Improving an antibody Fv against a Flavobacterium chemotaxis protein

The starting design was an antibody Fv modelled with both chains against the chemotaxis response regulator protein-glutamate methylesterase of Flavobacterium. No experiments were involved; all structures and binding effects were computational predictions.

Target sequence: MEAASQKTFYKKVLVVDDNPTDRFIAKKMIEKCSFAQETILCESAQQALEYLIALEDEPDALPDFIFLDISMPGMDGYEFLEQYATFPEVIKAKCIILMLTTSLHPDDIERAQSNPLVIRFINKPISRDKLEMISNDFPAEN

Starting design: VH: QVQLVQSGAEVKKPGASVKVSCKAFGYTDDYYSIHWVRQAPGQGLEWVGWIYPSDGRTNYAQKFQGRVTMTRDTSISTAYMELSRLRSDDTAVYYCARQKYDIFYLDIWGQGTMVTVSS VL: DIQMTQSPSSVSASVGDRVTIACRASESVHMSLNWYQQRPGKAPQLLIYAAKFKASGVPSRFSGSGSGTDFTLTINSLQPEDFATYYCQQLIASRVTFGGGTKLEIK

Modelled complex:
């Protein structure tokens, strides 16, 4: 009965990835694991920035996590972070940014580790083990 | 399960060099950095630098540029820190600590190596 | 490099007390602020990461807060094993800076 209560179940996550296959895989894995009540998909960094700033006055509606792809056309993941850095602190303090990469090359690791807005670095694809790790490391507050 | 085990205490004279080892157990070699942090007696923690064992790249605190060299031997899962032209104020416990690629903190620490520099 | 300033440098407290330790960064580190506990004669151990998340096995009486430049570690209902030195630490561009430490002593 209480097993249906998702106490570590997050309210909302945002997936920012221009690749439709990767977005689909991420969404399905998040749903399969019951990781979040709502999954918002953005296909571009600009769309994601617009989504977040529109919620500036509604902090309870902000996502708990932002899964941010590094490689995107136009504005990439690092350029997203440059714009995001100028956002109100209420947004930056609420949302935990998890960068998504297809590479474990030391150059990419070092670059991601150089940005204070990034809380975790995740090698794609998103998997059950990785989502469980995230929920263990960033438990929802009661 | 993961442990970092360091080499034993060293006593050195001013002007000498010291090389401290840090051997890792229970992990994969490819996806972490090893940081070196020292602590003089009664003092706080001071970062020395890090090495990426997978390709050997390093980053040193400015204070130690030109005196510190960090290396590794991946065949035995060991990182090394060598500090040259030792001075009495280099007397400290030297710790190694791990940062996995996906985290932004030092999660596993070695037991420390006391290096004493005295004339 | 980013300077980290801790206050107080030491504090005397009794078992059961609430203790608050402050850390200030010379420039914004957002939430990239960690806390370490070091017991006498031991290596430091991670206590809090990303300003507010407890490392595995850390008791609920420990909490962290803050973002930007001002951060706080709070210990509610101090226990005998909590008498140690506490360090804040930032890690931006993999260039680490520690605060000067706060020694927590039994009154």
């Amino acid at each position: 009965m209480e097993a249906a209560s998702q106490k570590t179940f997050y309210k909302k996550v945002l997936v920012v990835d221009d690749n439709p296959t990767d977005r689909f895989i991420a969404k399905k894995m998040i749903e399969k694991c019951s990781f979040a009540q709502e999954t918002i998909l953005c296909e571009s960094a600009q769309q994601a920035l617009e989504y977040l700033i529109a919620l500036e006055d509604e902090p309870d509606a902000l996502p708990d996590f932002i899964f941010l792809d590094i490689s995107m056309p136009g504005m990439d993941g690092y350029e997203f972070l440059e714009q995001y850095a100028t956002f109100p602190e209420v947004i930056k303090a609420k949302c935990i940014i998890l960068m998504l990469t297809t590479s474990l090359h030391p150059d990419d690791i070092e670059r991601a580790q150089s940005n204070p807005l990034v809380i975790r670095f995740i090698n794609k694809p998103i998997s059950r083990d990785k989502l469980e790790m995230i929920s263990n490391d960033f438990p929802a507050e009661n | 399960q993961v442990q970092l085990v360091q080499s034993g205490a060293e006593v050195k004279k001013p002007g000498a060099s010291v090389k401290v080892s840090c051997k890792a157990f229970g992990y994969t070699d490819d996806y972490y950095s090893i940081h070196w942090v020292r602590q003089a007696p009664g003092q706080g923690l001071e970062w020395v630098g890090w090495i990426y064992p997978s390709d050997g790249r390093t980053n040193y605190a400015q204070k130690f540029q030109g005196r510190v060299t960090m290396t590794r031997d991946t065949s035995i899962s060991t990182a090394y820190m060598e500090l040259s032209r030792l001075r009495s104020d280099d007397t400290a416990v030297y710790y190694c600590a791990r940062q996995k690629y996906d985290i932004f903190y030092l999660d596993i620490w070695g037991q420390g190596t006391m290096v004493t520099v005295s004339s | 490099d980013i300077q980290m300033t801790q206050s107080p440098s030491s504090v005397s407290a009794s078992v059961g007390d609430r203790v608050t330790i402050a850390c200030r960064a010379s420039e914004s580190v957002h939430m990239s602020l960690n806390w370490y506990q070091q017991r006498p004669g031991k290596a430091p151990q991670l206590l809090i990461y990303a300003a507010k998340f407890k490392a595995s096995g850390v008791p609920s009486r420990f909490s962290g807060s803050g973002s930007g430049t001002d951060f706080t570690l709070t210990i509610n209902s101090l226990q005998p094993e909590d008498f140690a030195t506490y360090y804040c630490q930032q890690l931006i561009a993999s260039r680490v800076t520690f605060g000067g430490g706060t020694k927590l002593e039994i009154k």

Numbering runs sequentially along each chain, without an antibody numbering scheme. Binder residues are marked heavy or light, and all others belong to the target.

CDR-H3 sat centrally, with heavy Tyr101 against target Leu104, Ile109 and Phe121, and heavy Phe104 against Gln113, Val118 and Ile119. To one side, CDR-H2 covered Pro106, and heavy Arg57 formed salt bridges with Asp107 and Glu110. To the other, CDR-L1 lay over Pro116, while light Phe53 in CDR-L2 met Ile96 and Phe138. Each new design was made from, and compared with, the best so far, called the working design.

1. Following heavy S33Y, heavy R57H and light A93L, the complex showed impaired predicted binding. Heavy Tyr33 reached Ile109 and light Leu93 gained a backbone hydrogen bond with Gln113, but heavy His57 only grazed Asp107 and Glu110. Histidine is shorter than arginine and mostly uncharged, and the lost salt bridges probably outweighed the gains.

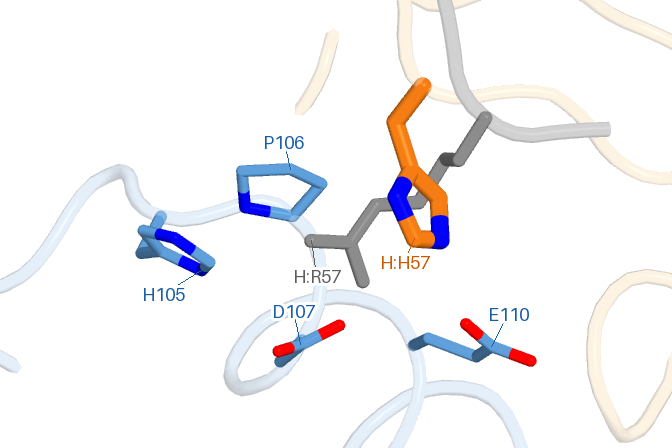
Heavy R57H is shown with the old side chain in gray, the new one in orange, and target Pro106, Asp107 and Glu110 in blue. Each close-up shows one of several predicted models, with close polar atoms joined by dashes; the description keeps to bonds found in a majority of the models.

2. Heavy W50Y, Y52F and Y101R were a predicted loss for binding. In CDR-H2, heavy Tyr50 hydrogen-bonded to Glu110 and heavy Phe52 spread onto Ile109 and Glu110. Heavy Arg101, however, lost Phe121 and the hydrogen bond to Gln113. A charged group may have suited that hydrophobic patch poorly.

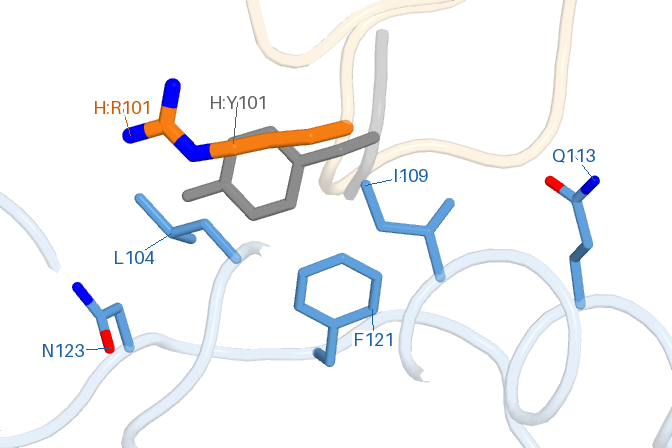
Heavy Y101R is shown among target Leu104, Ile109, Gln113 and Phe121.

3. The heavy R57H and D102E mutations seemed to hurt badly in the prediction. Heavy His57 kept no stable contact, and heavy Asp55 left Pro106. In CDR-H3, heavy Glu102 engaged Phe121 instead of Arg120. Disturbing both loops together could explain the size of the loss.

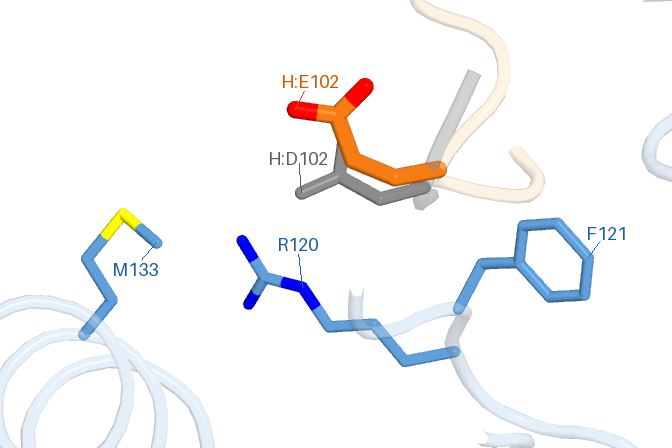
Heavy D102E is shown beside target Arg120 and Phe121.

4. Following heavy Y52D, Y101W and D102E, modelled binding was greatly impaired. Heavy Asp52 lost the tyrosine's contact with Pro106, and neighbouring CDR-H2 residues lost their packing too, perhaps because the new acid was repelled by Asp107 and Glu110. Heavy Trp101 touched only Ile109, and heavy Glu102 left Arg120. The starting design remained the working design.

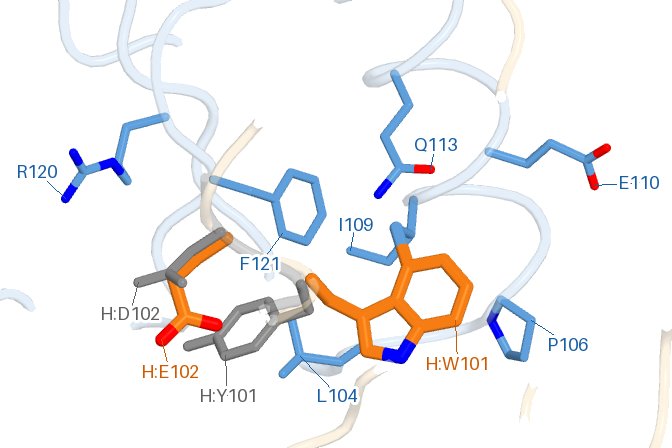
Heavy Y101W and D102E are shown with target Leu104, Ile109, Arg120 and Phe121.

5. Heavy Y101W and F104K were a predicted gain for binding, and both entered the working design. The larger ring of heavy Trp101 kept the tyrosine's contacts and added target Thr101, Ile122 and Asn123. Where phenylalanine had only packed, heavy Lys104 hydrogen-bonded to the backbone of Gln113, Asn115 and Val118. Exposed carbonyls are good partners for a lysine amino group, although either mutation could have supplied the gain.

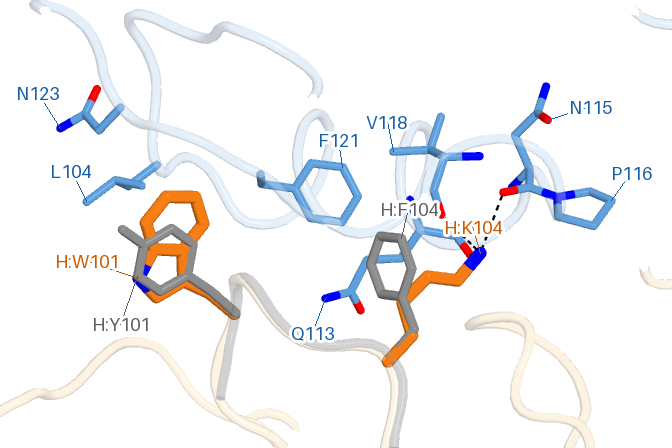
Heavy Y101W and F104K are shown with target Leu104, Gln113, Asn115, Val118, Phe121 and Asn123.

6. The heavy D102E and light S32N mutations seemed to hurt predicted binding. In the working design, heavy Asp102 formed a salt bridge and a hydrogen bond with Arg120; glutamate, one carbon longer, lost both. Light Asn32 preserved the serine's bond to the Pro116 backbone, which made the glutamate the likelier cause.

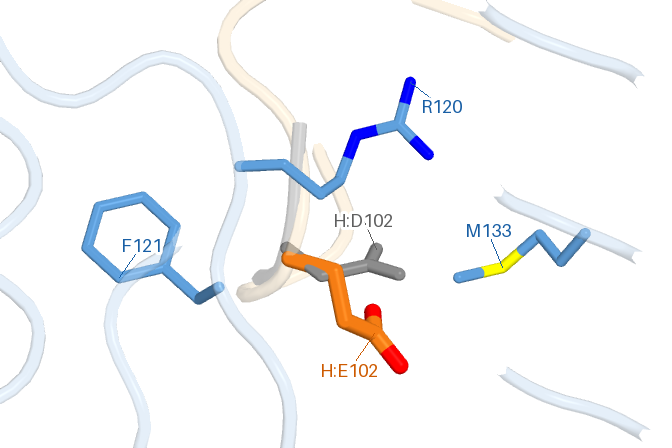
Heavy D102E is shown near target Arg120, Phe121 and Met133.

7. Following heavy K100N and I103W, the complex showed much weaker predicted binding. Heavy Asn100 gained a backbone hydrogen bond to Gln113, which the lysine had only brushed. Heavy Trp103 kept the isoleucine's contacts and added Asp137. These contacts did not explain the loss.

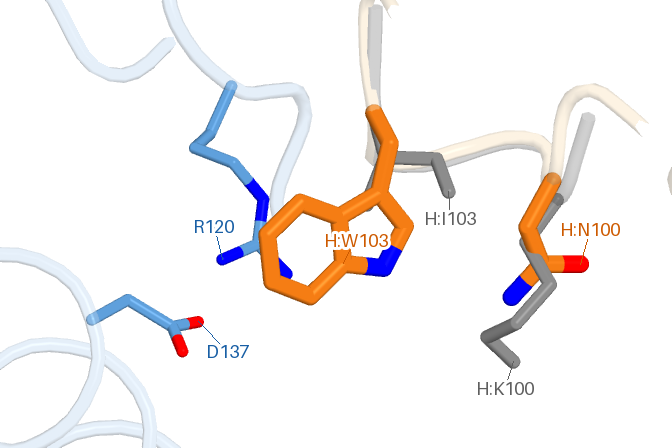
Heavy I103W and K100N are shown with target Arg120 and Asp137.

8. Heavy W101I with light Y49H was about binding-neutral in the model and was not kept. Heavy Ile101 covered less surface but retained Ile109, Phe121 and the bond to Gln113. In the framework, light His49 reproduced the tyrosine's contacts with Asp137 and Phe138. Ile109 and Phe121 may therefore have mattered more than the rim of their patch.

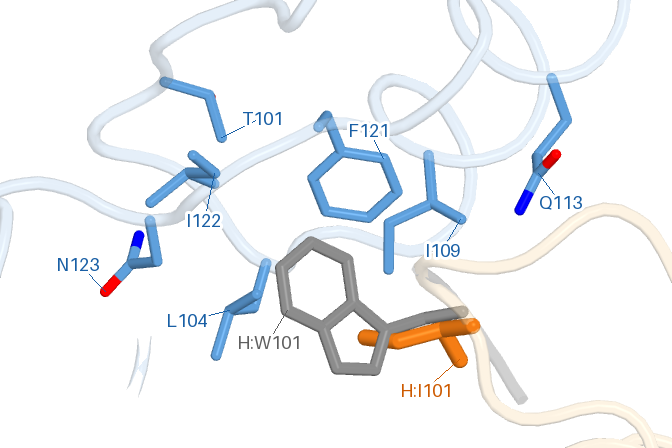
Heavy W101I is shown among target Leu104, Ile109, Gln113, Phe121 and Asn123.

9. The heavy Y31F and light V29I mutations seemed to do little to predicted binding and were dropped. In CDR-H1, heavy Phe31 stayed on Leu104 and also reached Pro106, suggesting that the hydroxyl was dispensable. Light Ile29, like the valine, only skimmed Pro116.

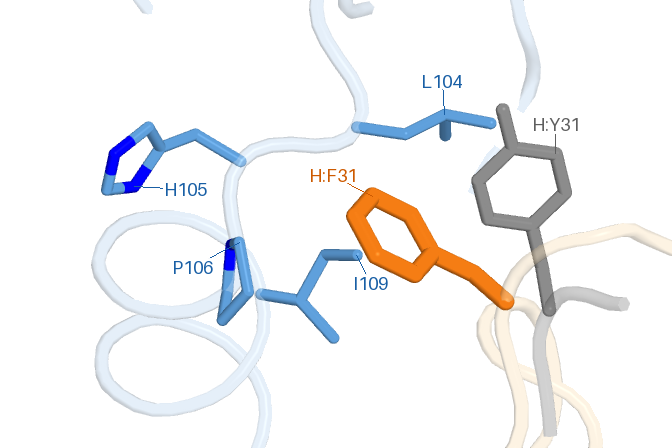
Heavy Y31F is shown beside target Leu104 and Pro106.

10. Following light H30Y, M31L and I92T, the complex showed improved predicted binding, and all three were carried forward. Light Tyr30 laid a larger ring on the same Lys92, Pro116 and Leu117. Light Leu31 settled on Ala93, where methionine had made only glancing contact, and light Thr92 kept Pro116 but left Ser114. A closer CDR-L1 fit was a plausible reason, though no mutation was tested alone.

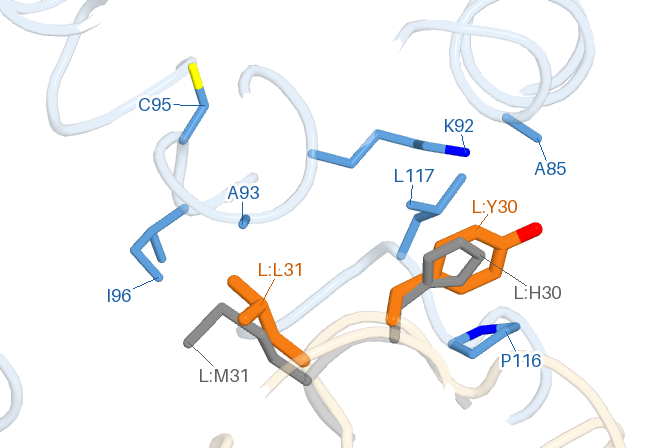
Light H30Y and M31L are shown with target Lys92, Ala93, Pro116 and Leu117.

11. Heavy Q99S with light S94T was a computed loss for binding. Heavy Gln99 had hydrogen-bonded to Gln113, and serine was apparently too short to reach. Light Thr94 made firmer contact with Ser114, and heavy Lys104 regained a bond to the Gln113 backbone, but these evidently did not compensate.

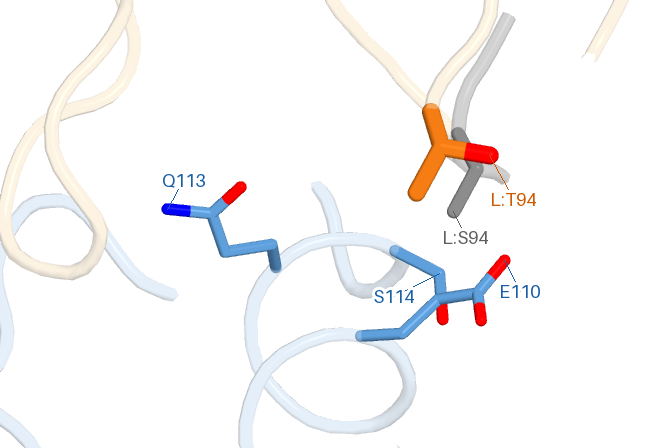
Light S94T is shown near target Glu110, Gln113 and Ser114.

12. The heavy W101V and light F53S mutations seemed to hurt modelled binding severely. Heavy Val101 packed against Ile109 alone, missing the Phe121 that isoleucine had retained. Light Ser53 bonded to the Asp137 backbone but gave up Ile96 and Pro139. Both mutations removed hydrophobic contact, so either could have been responsible.

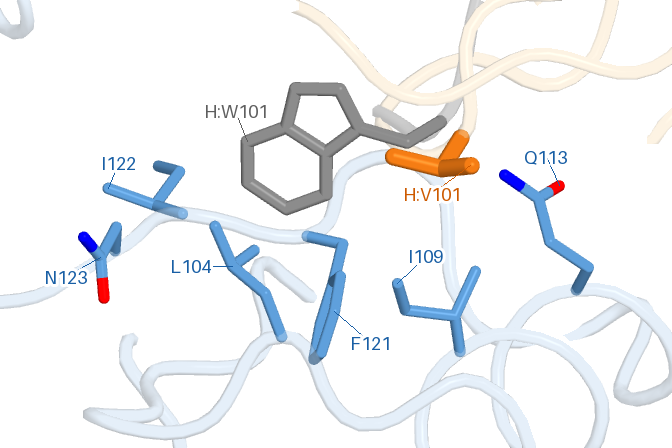
Heavy W101V is shown among target Leu104, Ile109, Phe121 and Asn123.

13. Following heavy D102W and light A50M, predicted binding fell sharply. Heavy Trp102 rested against Arg120 but lost the salt bridge and the backbone pairing with Phe121, while light Met50 met Ile119 as alanine had. Heavy Trp101 also came away from Leu104, Ile122 and Asn123, suggesting that its bulky neighbour had displaced the loop.

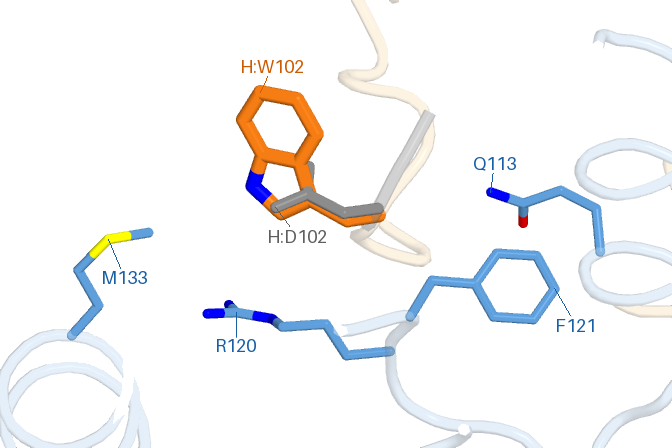
Heavy D102W is shown with target Gln113, Arg120 and Phe121.

14. Heavy D102E with light A93L was predicted to be roughly binding-neutral and was not kept. Heavy Glu102 again lost Arg120 but held its backbone pairing with Phe121, and light Leu93 kept the alanine's backbone bond with Ser114. Either the salt bridge mattered little here or the leucine offset its loss.

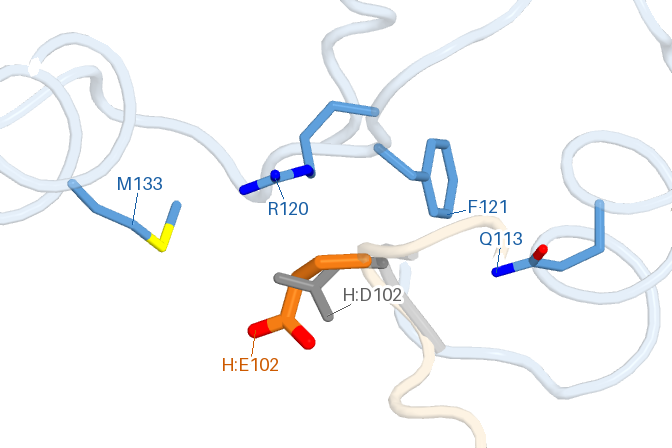
Heavy D102E is shown with target Gln113, Arg120 and Phe121.

15. The heavy S33Y and light A93L mutations seemed to help predicted binding, and both joined the working design. In CDR-L3, light Leu93 lay against Glu110 and Gln113, and its backbone bond moved from Ser114 to Gln113. Heavy Tyr33 just reached Pro106 and Glu110, where serine had made no lasting contact. This pair had also appeared in design 1, which pointed to heavy R57H as the liability there, although the surrounding sequence had since changed.

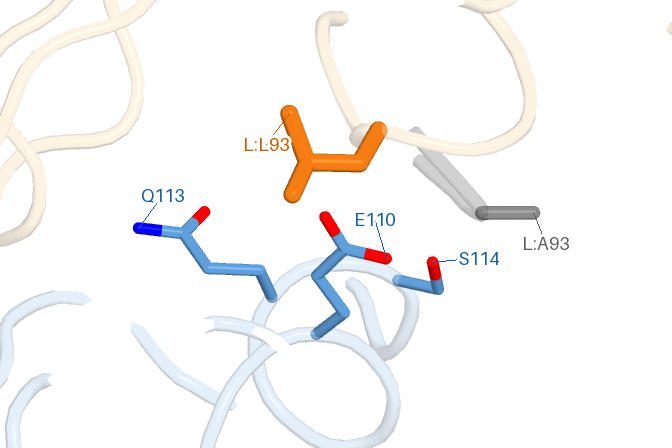
Light A93L is shown beside target Glu110, Gln113 and Ser114, with the old binder laid onto the new pose.

16. Following heavy D102A with light L31W and S94Q, the complex showed greatly impaired predicted binding. Heavy Ala102 kept its backbone pairing with Phe121 but no longer packed against it. Light Trp31 added Ile96, Ile119 and hydrogen bonds to the Lys92 and Cys95 backbone, and light Gln94 pressed closer to Ser114. With so much contact gained, the cause of the loss remained unclear.

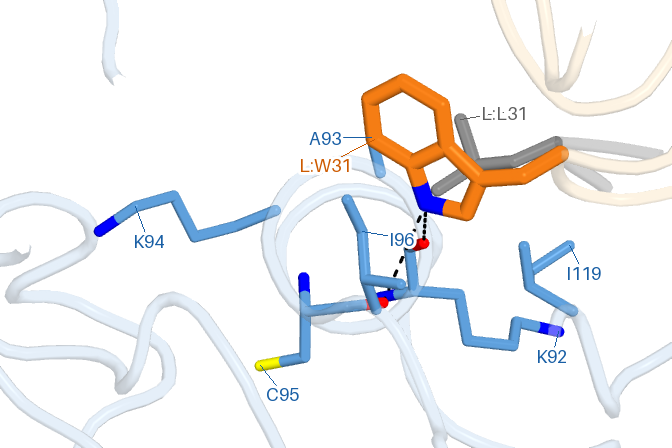
Light L31W is shown among target Lys92, Ala93, Cys95, Ile96 and Ile119.

17. Heavy Y31F with light F53S was a large predicted loss for binding. Heavy Phe31 stayed on Leu104, whereas light Ser53 traded Ile96, Phe138 and Pro139 for a hydrogen bond to the Asp137 backbone. Since heavy Y31F had been tolerated in design 9, the missing light-chain ring was the probable cause, consistent with design 12.

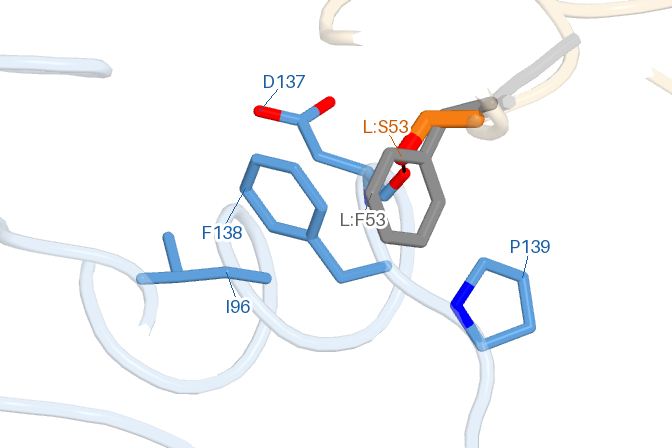
Light F53S is shown with target Ile96, Asp137, Phe138 and Pro139.

Design 15 was the best overall, with a confidently modelled interface and far better predicted binding than the start. It carried heavy S33Y, Y101W and F104K, and light H30Y, M31L, I92T and A93L.

Final design: VH: QVQLVQSGAEVKKPGASVKVSCKAFGYTDDYYYIHWVRQAPGQGLEWVGWIYPSDGRTNYAQKFQGRVTMTRDTSISTAYMELSRLRSDDTAVYYCARQKWDIKYLDIWGQGTMVTVSS VL: DIQMTQSPSSVSASVGDRVTIACRASESVYLSLNWYQQRPGKAPQLLIYAAKFKASGVPSRFSGSGSGTDFTLTINSLQPEDFATYYCQQLTLSRVTFGGGTKLEIK

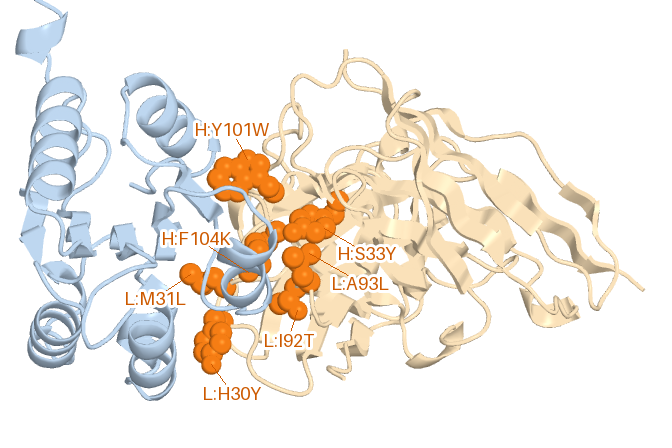
The final complex is shown with the target in pale blue, the binder in pale orange, and side chains that differ from the start as orange spheres.

The predictions favored a binder that covered two hydrophobic patches on the target. At heavy 101, they favored a nonpolar side chain spanning Ile109 and Phe121: tryptophan was retained, though a design with isoleucine did about as well. At light 53, they favored phenylalanine over Ile96, Phe138 and Pro139. Around these anchors, the preferred combination had tyrosine at light 30 and heavy 33, leucine at light 31 and 93, and threonine at light 92, all adopted in groups.

The favored polar contacts were heavy Arg57 against Asp107 and Glu110, heavy Gln99 reaching Gln113, and heavy Lys104 facing the backbone of Asn115 and Val118. Aspartate was the safest choice at heavy 102, where the backbone paired with Phe121.

Designs were predicted to fare worse when they replaced heavy Arg57, shortened heavy Gln99, put a charge at heavy 52 or 101, or reduced light Phe53 to serine. So were those with tryptophan at heavy 102, heavy 103 or light 31, even when it added contacts. Because mutations always came together, these were warnings about combinations more than verdicts on single residues.